# A helical minibinder against a Pseudomonas phage tail assembly chaperone-like protein

The starting design was a 90-residue minibinder that laid its third and fourth helices against the target, a phage tail assembly chaperone-like domain-containing protein from an unclassified Pseudomonas. All structures and binding effects described here were computed rather than measured, and experiments might show otherwise.

Target sequence, possibly one domain of the protein: MPALVDVADQDDERAADEERYWRDTEIESIKWLRERHRDETEQAQKNTLTVDQYKELLAYIQTLRDWPQLEGFPGAEHRPVAPPWIAEHIRSGH

Starting binder: SLRREERRLMRRILREARKYGLSERRFREAIREIKREKRRKSRSELFRALRALQQWAYVEARKKGKGFSYEAFQRLSRKMVRLLEVILAQ

Computed backbone of the complex, before any changes:
Amino acid sequence: MPALVDVADQDDERAADEERYWRDTEIESIKWLRERHRDETEQAQKNTLTVDQYKELLAYIQTLRDWPQLEGFPGAEHRPVAPPWIAEHIRSGH
Amino acid sequence: SLRREERRLMRRILREARKYGLSERRFREAIREIKREKRRKSRSELFRALRALQQWAYVEARKKGKGFSYEAFQRLSRKMVRLLEVILAQ
């Protein structure tokens, strides 16, 4: 039975937990944009996001879901990069 | 060697820049500046500069209208991170 305690291994597990938490939080912070787009489309209203922006949002969310399996995980510098326009909408929604 | 890998990554980045209508000079200037500053700035400051270049590339490539997708943005961005890691390892 292994009883080894390795500081580097503990740091790696903490980083992985931290990155999963960041990923979950990031998804939660932007899901409302997806819901709004769906509502606008169903109600035949003009969409806040362009078609390309919506496609990028969905791709970003999927990439976030995949983050633990991507190259560079759990290094924060390797996090999926958000489309730059997302920040503008988050600020506008508040 | 790390220098050979650096040159290889830079060539690939510049090839993608040309494909999407991005200025190769802008990439070379940004990387040269990072190399000048790597002894004076922290790792996190240098990665912040790289992220600014990534954001610039996204905006400019979208303006050019040559089919720059989110997936292309992620591929280019990962190569840029790898390039900086190779530079910092030297």

On binder helix 3, R43 formed a salt bridge with target E77, and F47 packed against the same glutamate. Binder Q55 and Y58 rested on target P84, with Y58 also packing against and hydrogen bonding to target E56 and W85. Binder R62 paired with the target's D52 and E56.

On helix 4, binder Y70, F73 and Q74 gathered around the target loop from P80 to P83 and the helical residues nearby. Further along, binder V81 and E85 met target H78, and binder R82 paired with target E71. Each trial edited the best design so far, called the parent sequence.

## Helix 4 and the supporting scaffold

In trial 1, with Q54M and Y70F, the binder was predicted to bind far less avidly than the parent sequence. Binder Q54 had only grazed target V81, whereas Y70 had packed against target A59, Y60 and P83 and hydrogen bonded to the V81 backbone. Phenylalanine lacks tyrosine's hydroxyl, so loss of that bond was a plausible cause. However, the variant could not be placed reliably on the target, and neither edit was tested alone.

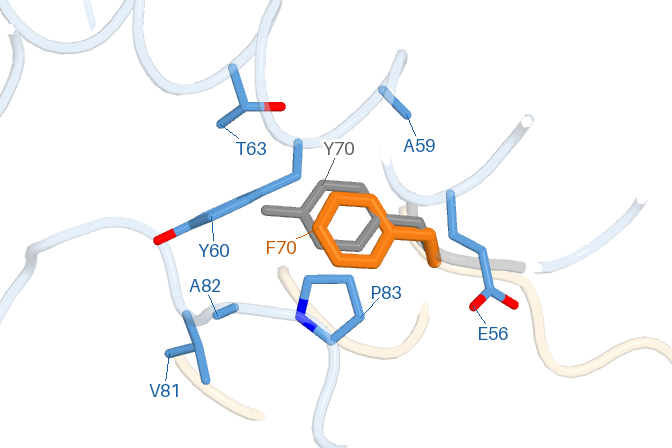
Binder Y70F near target A59, Y60, V81 and P83, with the old side chain gray, the new one orange and target residues blue. In every panel, a dashed line is a polar contact in that particular model; the description keeps to bonds found in a majority of the models.

Computationally, the binder carrying E71H and F73L in trial 2 bound comparably to the parent sequence. Binder position 71 merely brushed target A59 with either side chain. At position 73, the smaller leucine kept the packing against target V81 but no longer reached P84, a loss apparently tolerable in this pairing. The edits were not retained.

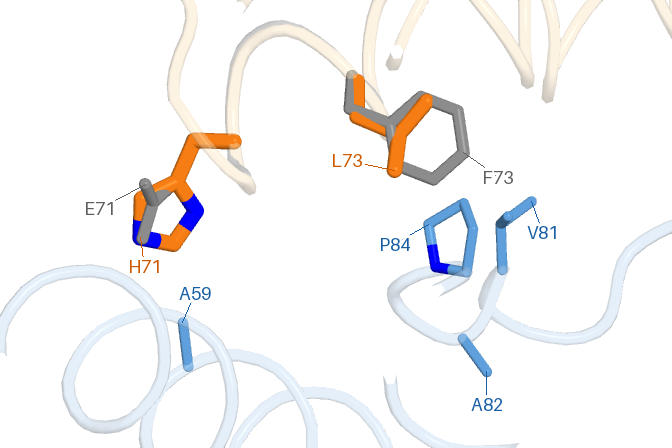
Binder F73L and E71H, with target A59, V81, A82 and P84.

By the model's reckoning, the L50V and L84V variant of trial 3 was a stronger binder, and it became the parent sequence. Neither position, on binder helices 3 and 4 respectively, made lasting contact with the target before or after. The smaller side chains may have changed how the helices settled, but the contacts did not explain the gain.

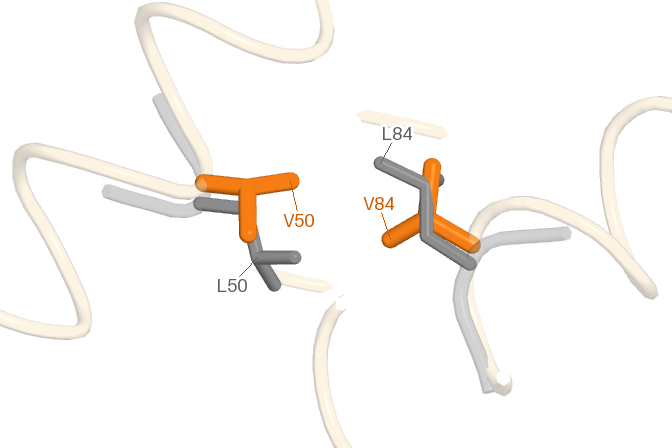
Binder L50V and L84V, with no target residue close enough to draw.

Trial 4 placed I31M in binder helix 2, giving predicted binding on par with the parent sequence. Both hydrophobic side chains stayed clear of the target. Elsewhere, binder Q55 lost its packing against target P84, at no evident cost. Isoleucine was kept.

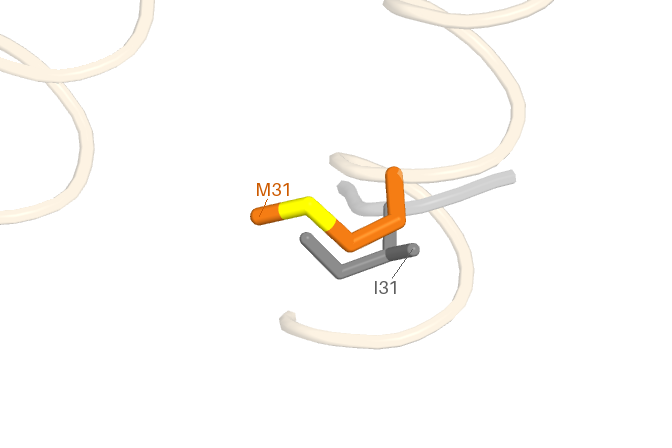
Binder I31M, with no target residue near enough to be shown.

The computed result for V81A and E85A, in trial 5, was a setback. Binder V81 had packed against target E77 and H78, which alanine scarcely reached. Binder E85 had packed against and hydrogen bonded to H78, and its replacement lost both contacts. Binder R78 gained hydrogen bonds to the backbone of target E71 and H78, but these apparently could not make up for trimming two side chains from the same patch.

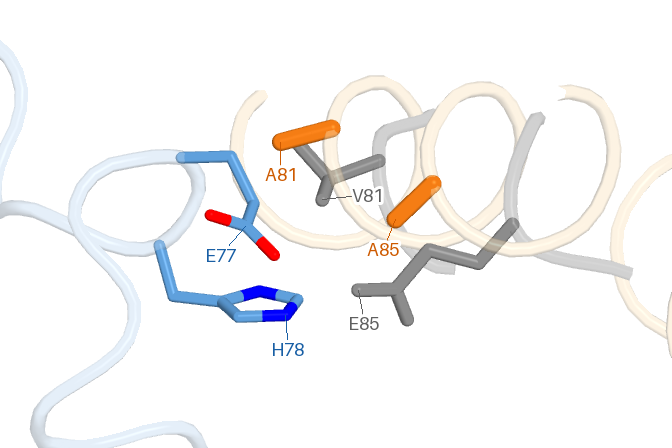
Binder V81A and E85A beside target E77 and H78.

## Helix 3 and the target's acidic residues

With Y58L and E71I, in trial 6, the binder was expected to hold the target much less tightly. On helix 3, leucine still packed against target P84 but lost the tyrosine's hydrogen bond and packing with E56. Binder R62 also lost its salt bridge to target D52, while I71 only skimmed target A59 and T63. New packing by binder Q54, V59 and R62 did not compensate. The weakened polar network was the likelier cause, although the edits were not separated.

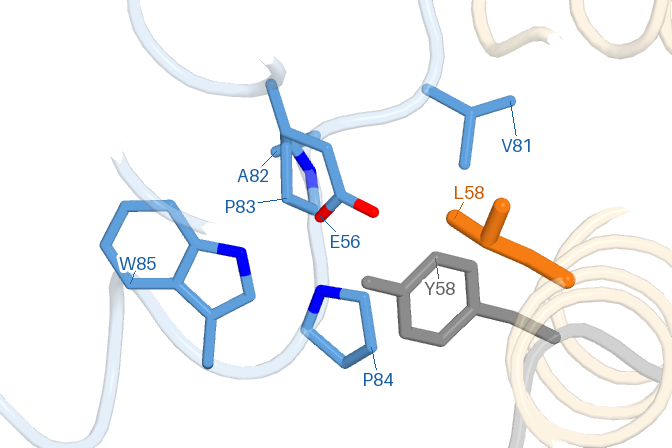
Binder Y58L, with target E56, W85 and the stretch from V81 to P84.

The binder carrying F47L and R62E in trial 7 compared very unfavorably with the parent sequence in the calculations. Leucine at binder position 47 still packed against target E77. At position 62, salt bridges to target D52 and E56 gave way to a negative charge close to E56. Repulsion between carboxylates offered a natural explanation, though F47L could have contributed.

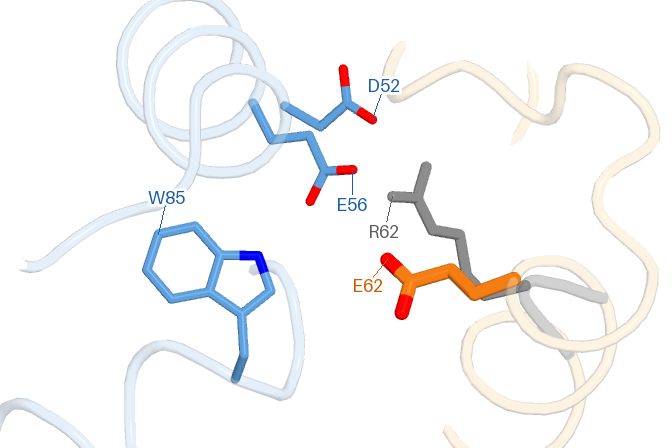
Binder R62E beside target D52, E56 and W85.

Trial 8 combined F47M and F73L, and the model made this variant a far weaker binder. Binder M47 maintained packing against target E77, while L73 again kept target V81 and lost P84. Since F73L had been tolerated in trial 2, suspicion fell on F47M or on the loss of two aromatic rings together. The parent sequence and the accompanying edit both differed, however, and the contacts did not account for so large a drop.

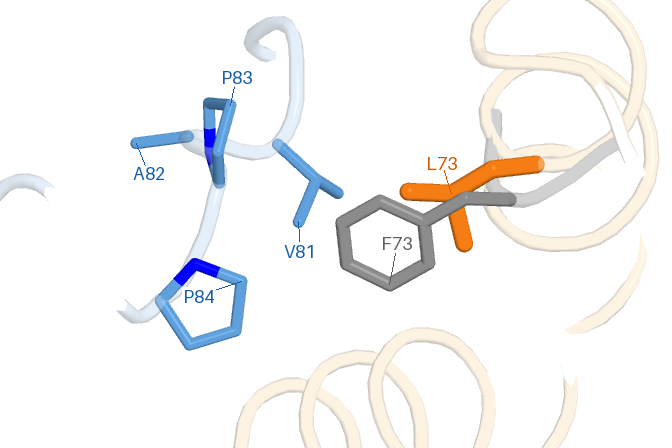
Binder F73L and target residues V81 to P84.

Trial 9 introduced E5L and K64A: likely a better binder, by prediction, and the new parent sequence. Neither position, on binder helices 1 and 3, engaged the target steadily in either form. Leucine and alanine both suit helices, so an effect on the binder's own fold was conceivable, but no contact explained the improvement.

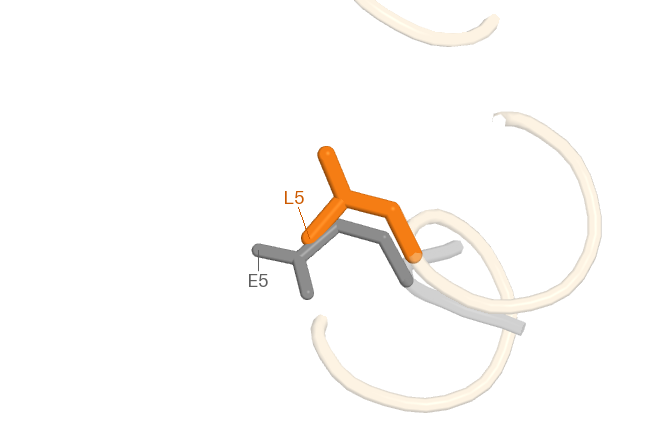
Binder E5L, with no target residue within drawing distance.

For R62K, in trial 10, the predicted outcome was an improvement, and the edit joined the parent sequence. Lysine preserved both of arginine's salt bridges, to target D52 and E56. Its compact charged tip may have fitted this acidic pair better than the broad guanidinium group, although the unchanged contacts gave no direct reason for the preference.

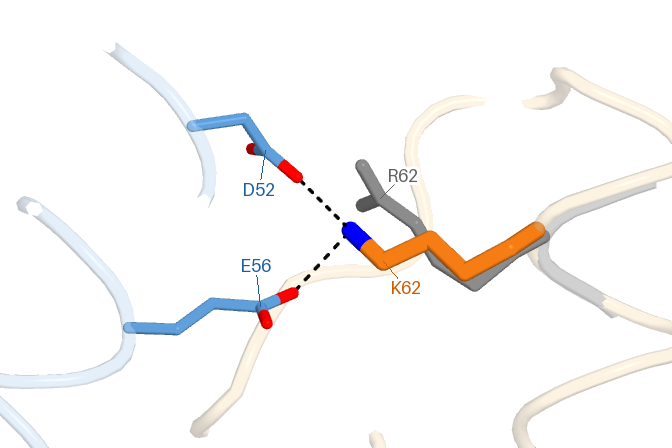
Binder R62K with target D52 and E56.

## Around the target's proline-rich stretch

With F73M, in trial 11, the modelled binder bound less avidly than the parent sequence. Phenylalanine had packed against target V81 and P84, while methionine made only glancing contact with V81. Binder Y70 lost packing against target E56, and binder S77 against target V81, although binder Q54, Y58 and V59 found new contacts along the target's V81 to P84 stretch. Leucine had at least kept its hold on V81, suggesting that firm packing there mattered more than an aromatic ring as such.

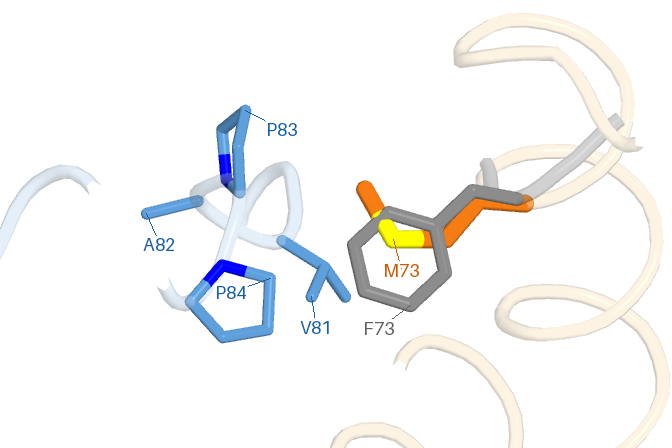
Binder F73M facing target V81, A82, P83 and P84.

Computationally, F68L and Y70W in trial 12 gave much poorer binding. Binder F68, in a loop, had barely reached target E56, and leucine made no lasting contact. Binder W70 still packed against target A59, Y60 and P83, but lost E56 and traded the hydrogen bond to the V81 backbone for one to T63. Binder K62 lost its bridge to target D52 and S77 its packing, while binder R51 and Q54 gained contacts with the target loop. Together with trial 1, this suggested a need for tyrosine's well-placed hydroxyl, though both trials involved a second edit.

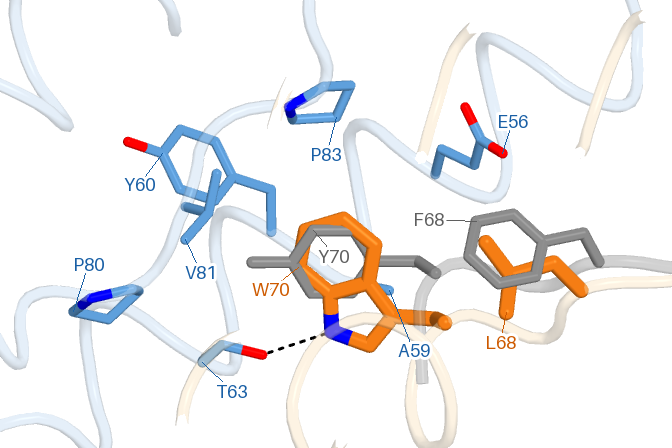
Binder Y70W and F68L, with target residues including E56, A59, Y60, T63, V81 and P83.

By the model's reckoning, the K62G and Q74F variant of trial 13 was much weaker than the parent sequence. Glycine removed both salt bridges at binder position 62 and is also poorly suited to a helix. Binder F74 packed against target T63, L70 and P80, but gave up glutamine's packing and backbone hydrogen bond with target V81. Binder Y58, F73 and S77 each lost a packing contact too, though Y58 gained target P83. Either edit could have caused the decline, since each removed a polar anchor.

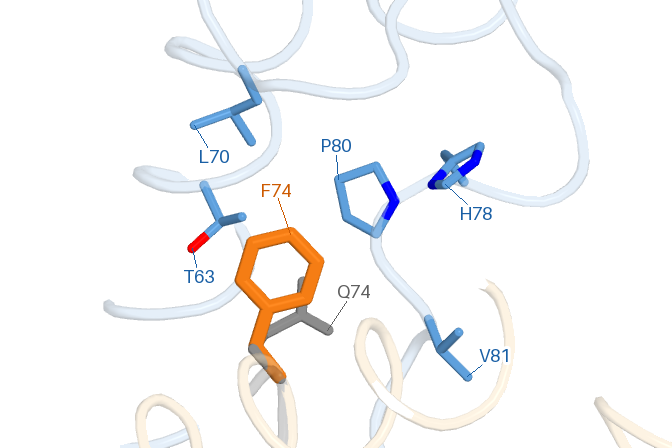
Binder Q74F among target T63, L70, H78, P80 and V81.

Trial 14 made R43F and Y58F, and the predicted binding was far poorer. Binder F43 lost the salt bridge to target E77 and found nothing in its place. Binder F58 packed broadly against target E56, P83, P84 and W85, but had no hydroxyl to offer E56. Binder S77 and E85 also lost packing. Extra hydrophobic contact seemed a poor exchange for partners to two target carboxylates, whichever loss mattered more.

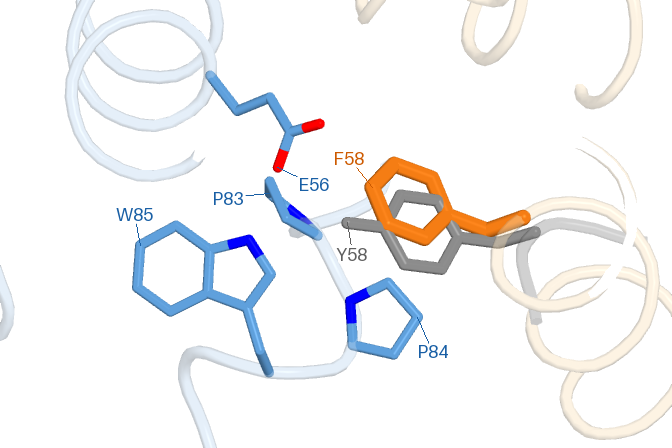
Binder Y58F against target E56, P83, P84 and W85.

The computed result for F68Y and S77W, in trial 15, was a large setback. Binder Y68 lost the faint contact with target E56. On helix 4, W77 kept serine's packing against target V81 and added a hydrogen bond to the R79 backbone. Yet binder F73 lost target P84, and binder E85 its packing against target H78. The bulky indole may have displaced its neighbors, though F68Y could not be excluded.

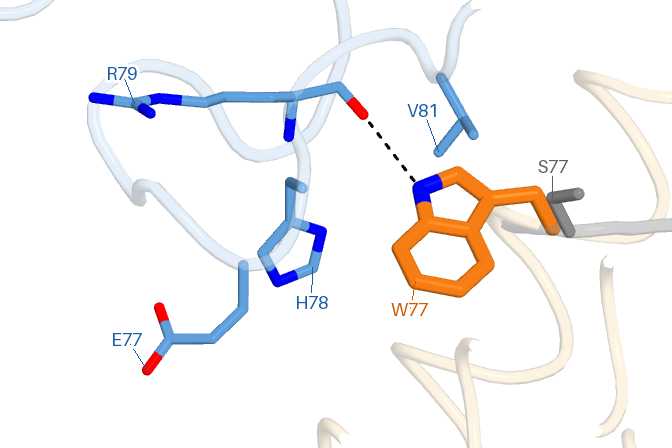
Binder S77W near target E77, H78, R79 and V81.

## Beside target E77 and H78

With F47K, in trial 16, the binder was predicted to bind less avidly. A lysine near target E77 might have formed a salt bridge, but it made no steady contact where phenylalanine had packed. Binder R43 also lost its bridge to E77, and binder V81 and E85 stopped packing against target H78. The ring appeared to help seat this whole end of the interface.

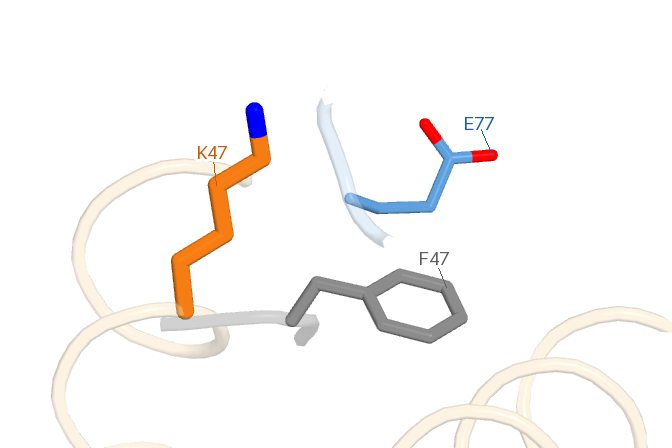
Binder F47K and target E77.

In the calculations for trial 17, the binder carrying V81K bound far worse than the parent sequence. Lysine still packed against target E77 and H78 and added hydrogen bonds to the backbone of target E77 and R79, while binder S77 lost its packing against target V81. The contacts alone did not explain a loss this large. One possibility was the cost of confining a long, charged side chain in a space suited to valine.

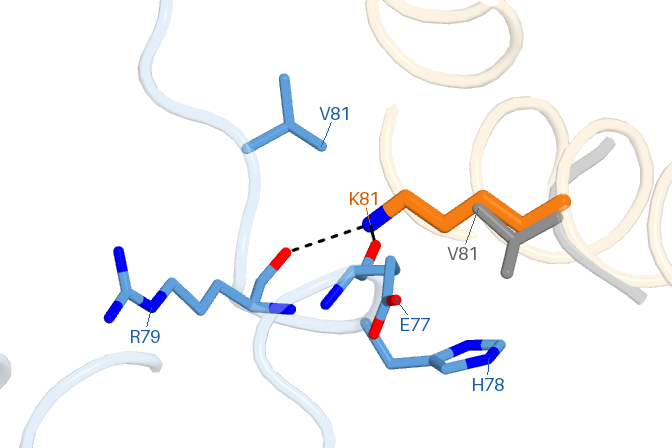
Binder V81K with target E77, H78, R79 and V81.

The model rated the K62R and R78Q variant of trial 18 as good a binder as the parent sequence. Binder R62 kept the salt bridges to target D52 and E56. Binder R78 had only brushed target E71, whereas glutamine packed against target H78 and hydrogen bonded to its side chain and backbone. Because lysine had outperformed arginine in trial 10, R78Q may have offset a cost of the reversal, but it was never tested alone. Neither edit was retained.

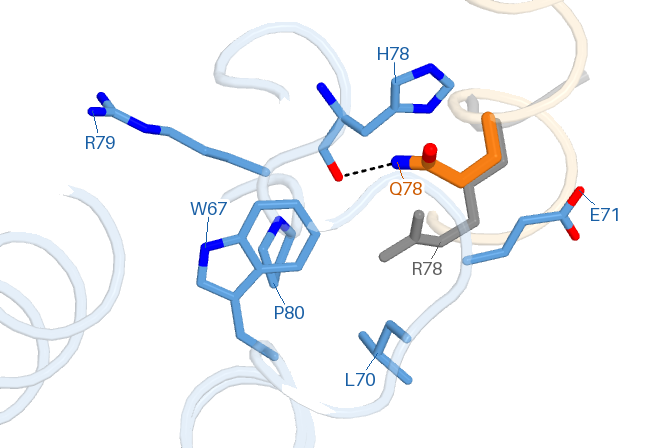
Binder R78Q with target W67, L70, E71, H78, R79 and P80.

## The interface as a whole

The best design was the one reached in trial 10, carrying E5L, L50V, R62K, K64A and L84V. It had a confidently modelled interface and was predicted to bind far better than the starting design. Only one of its five edits lay at a position in steady contact with the target.

Final binder: SLRRLERRLMRRILREARKYGLSERRFREAIREIKREKRRKSRSELFRAVRALQQWAYVEAKKAGKGFSYEAFQRLSRKMVRLVEVILAQ

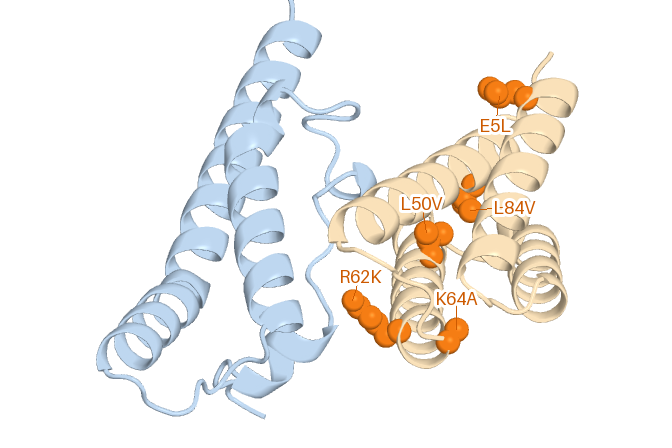
The final complex, with the target pale blue, the binder pale orange and side chains that differ from the start as orange spheres.

The predictions favored a binder that answered the target's acidic residues with positive or hydrogen-bonding groups: lysine at binder position 62 for D52 and E56, tyrosine at 58 for E56, and arginine at 43 for E77. Around target V81, they favored binder Y70 and Q74 as partners for the backbone, phenylalanine at 73 for packing (with leucine tolerated in one setting), and a small residue at 77. Beside target E77 and H78, they favored binder F47, a compact hydrophobic V81, and E85 as a partner for the histidine.

The clearest things to avoid, each tested alone, were lysine at binder position 47 or 81 and methionine at 73. Paired edits also argued, less directly, against removing or reversing the charge at 62, replacing either tyrosine, trimming positions 81 and 85, or adding bulk at 74 and 77. The predicted gains came from preserving these anchors while making a conservative change at 62 and adjusting the scaffold around them.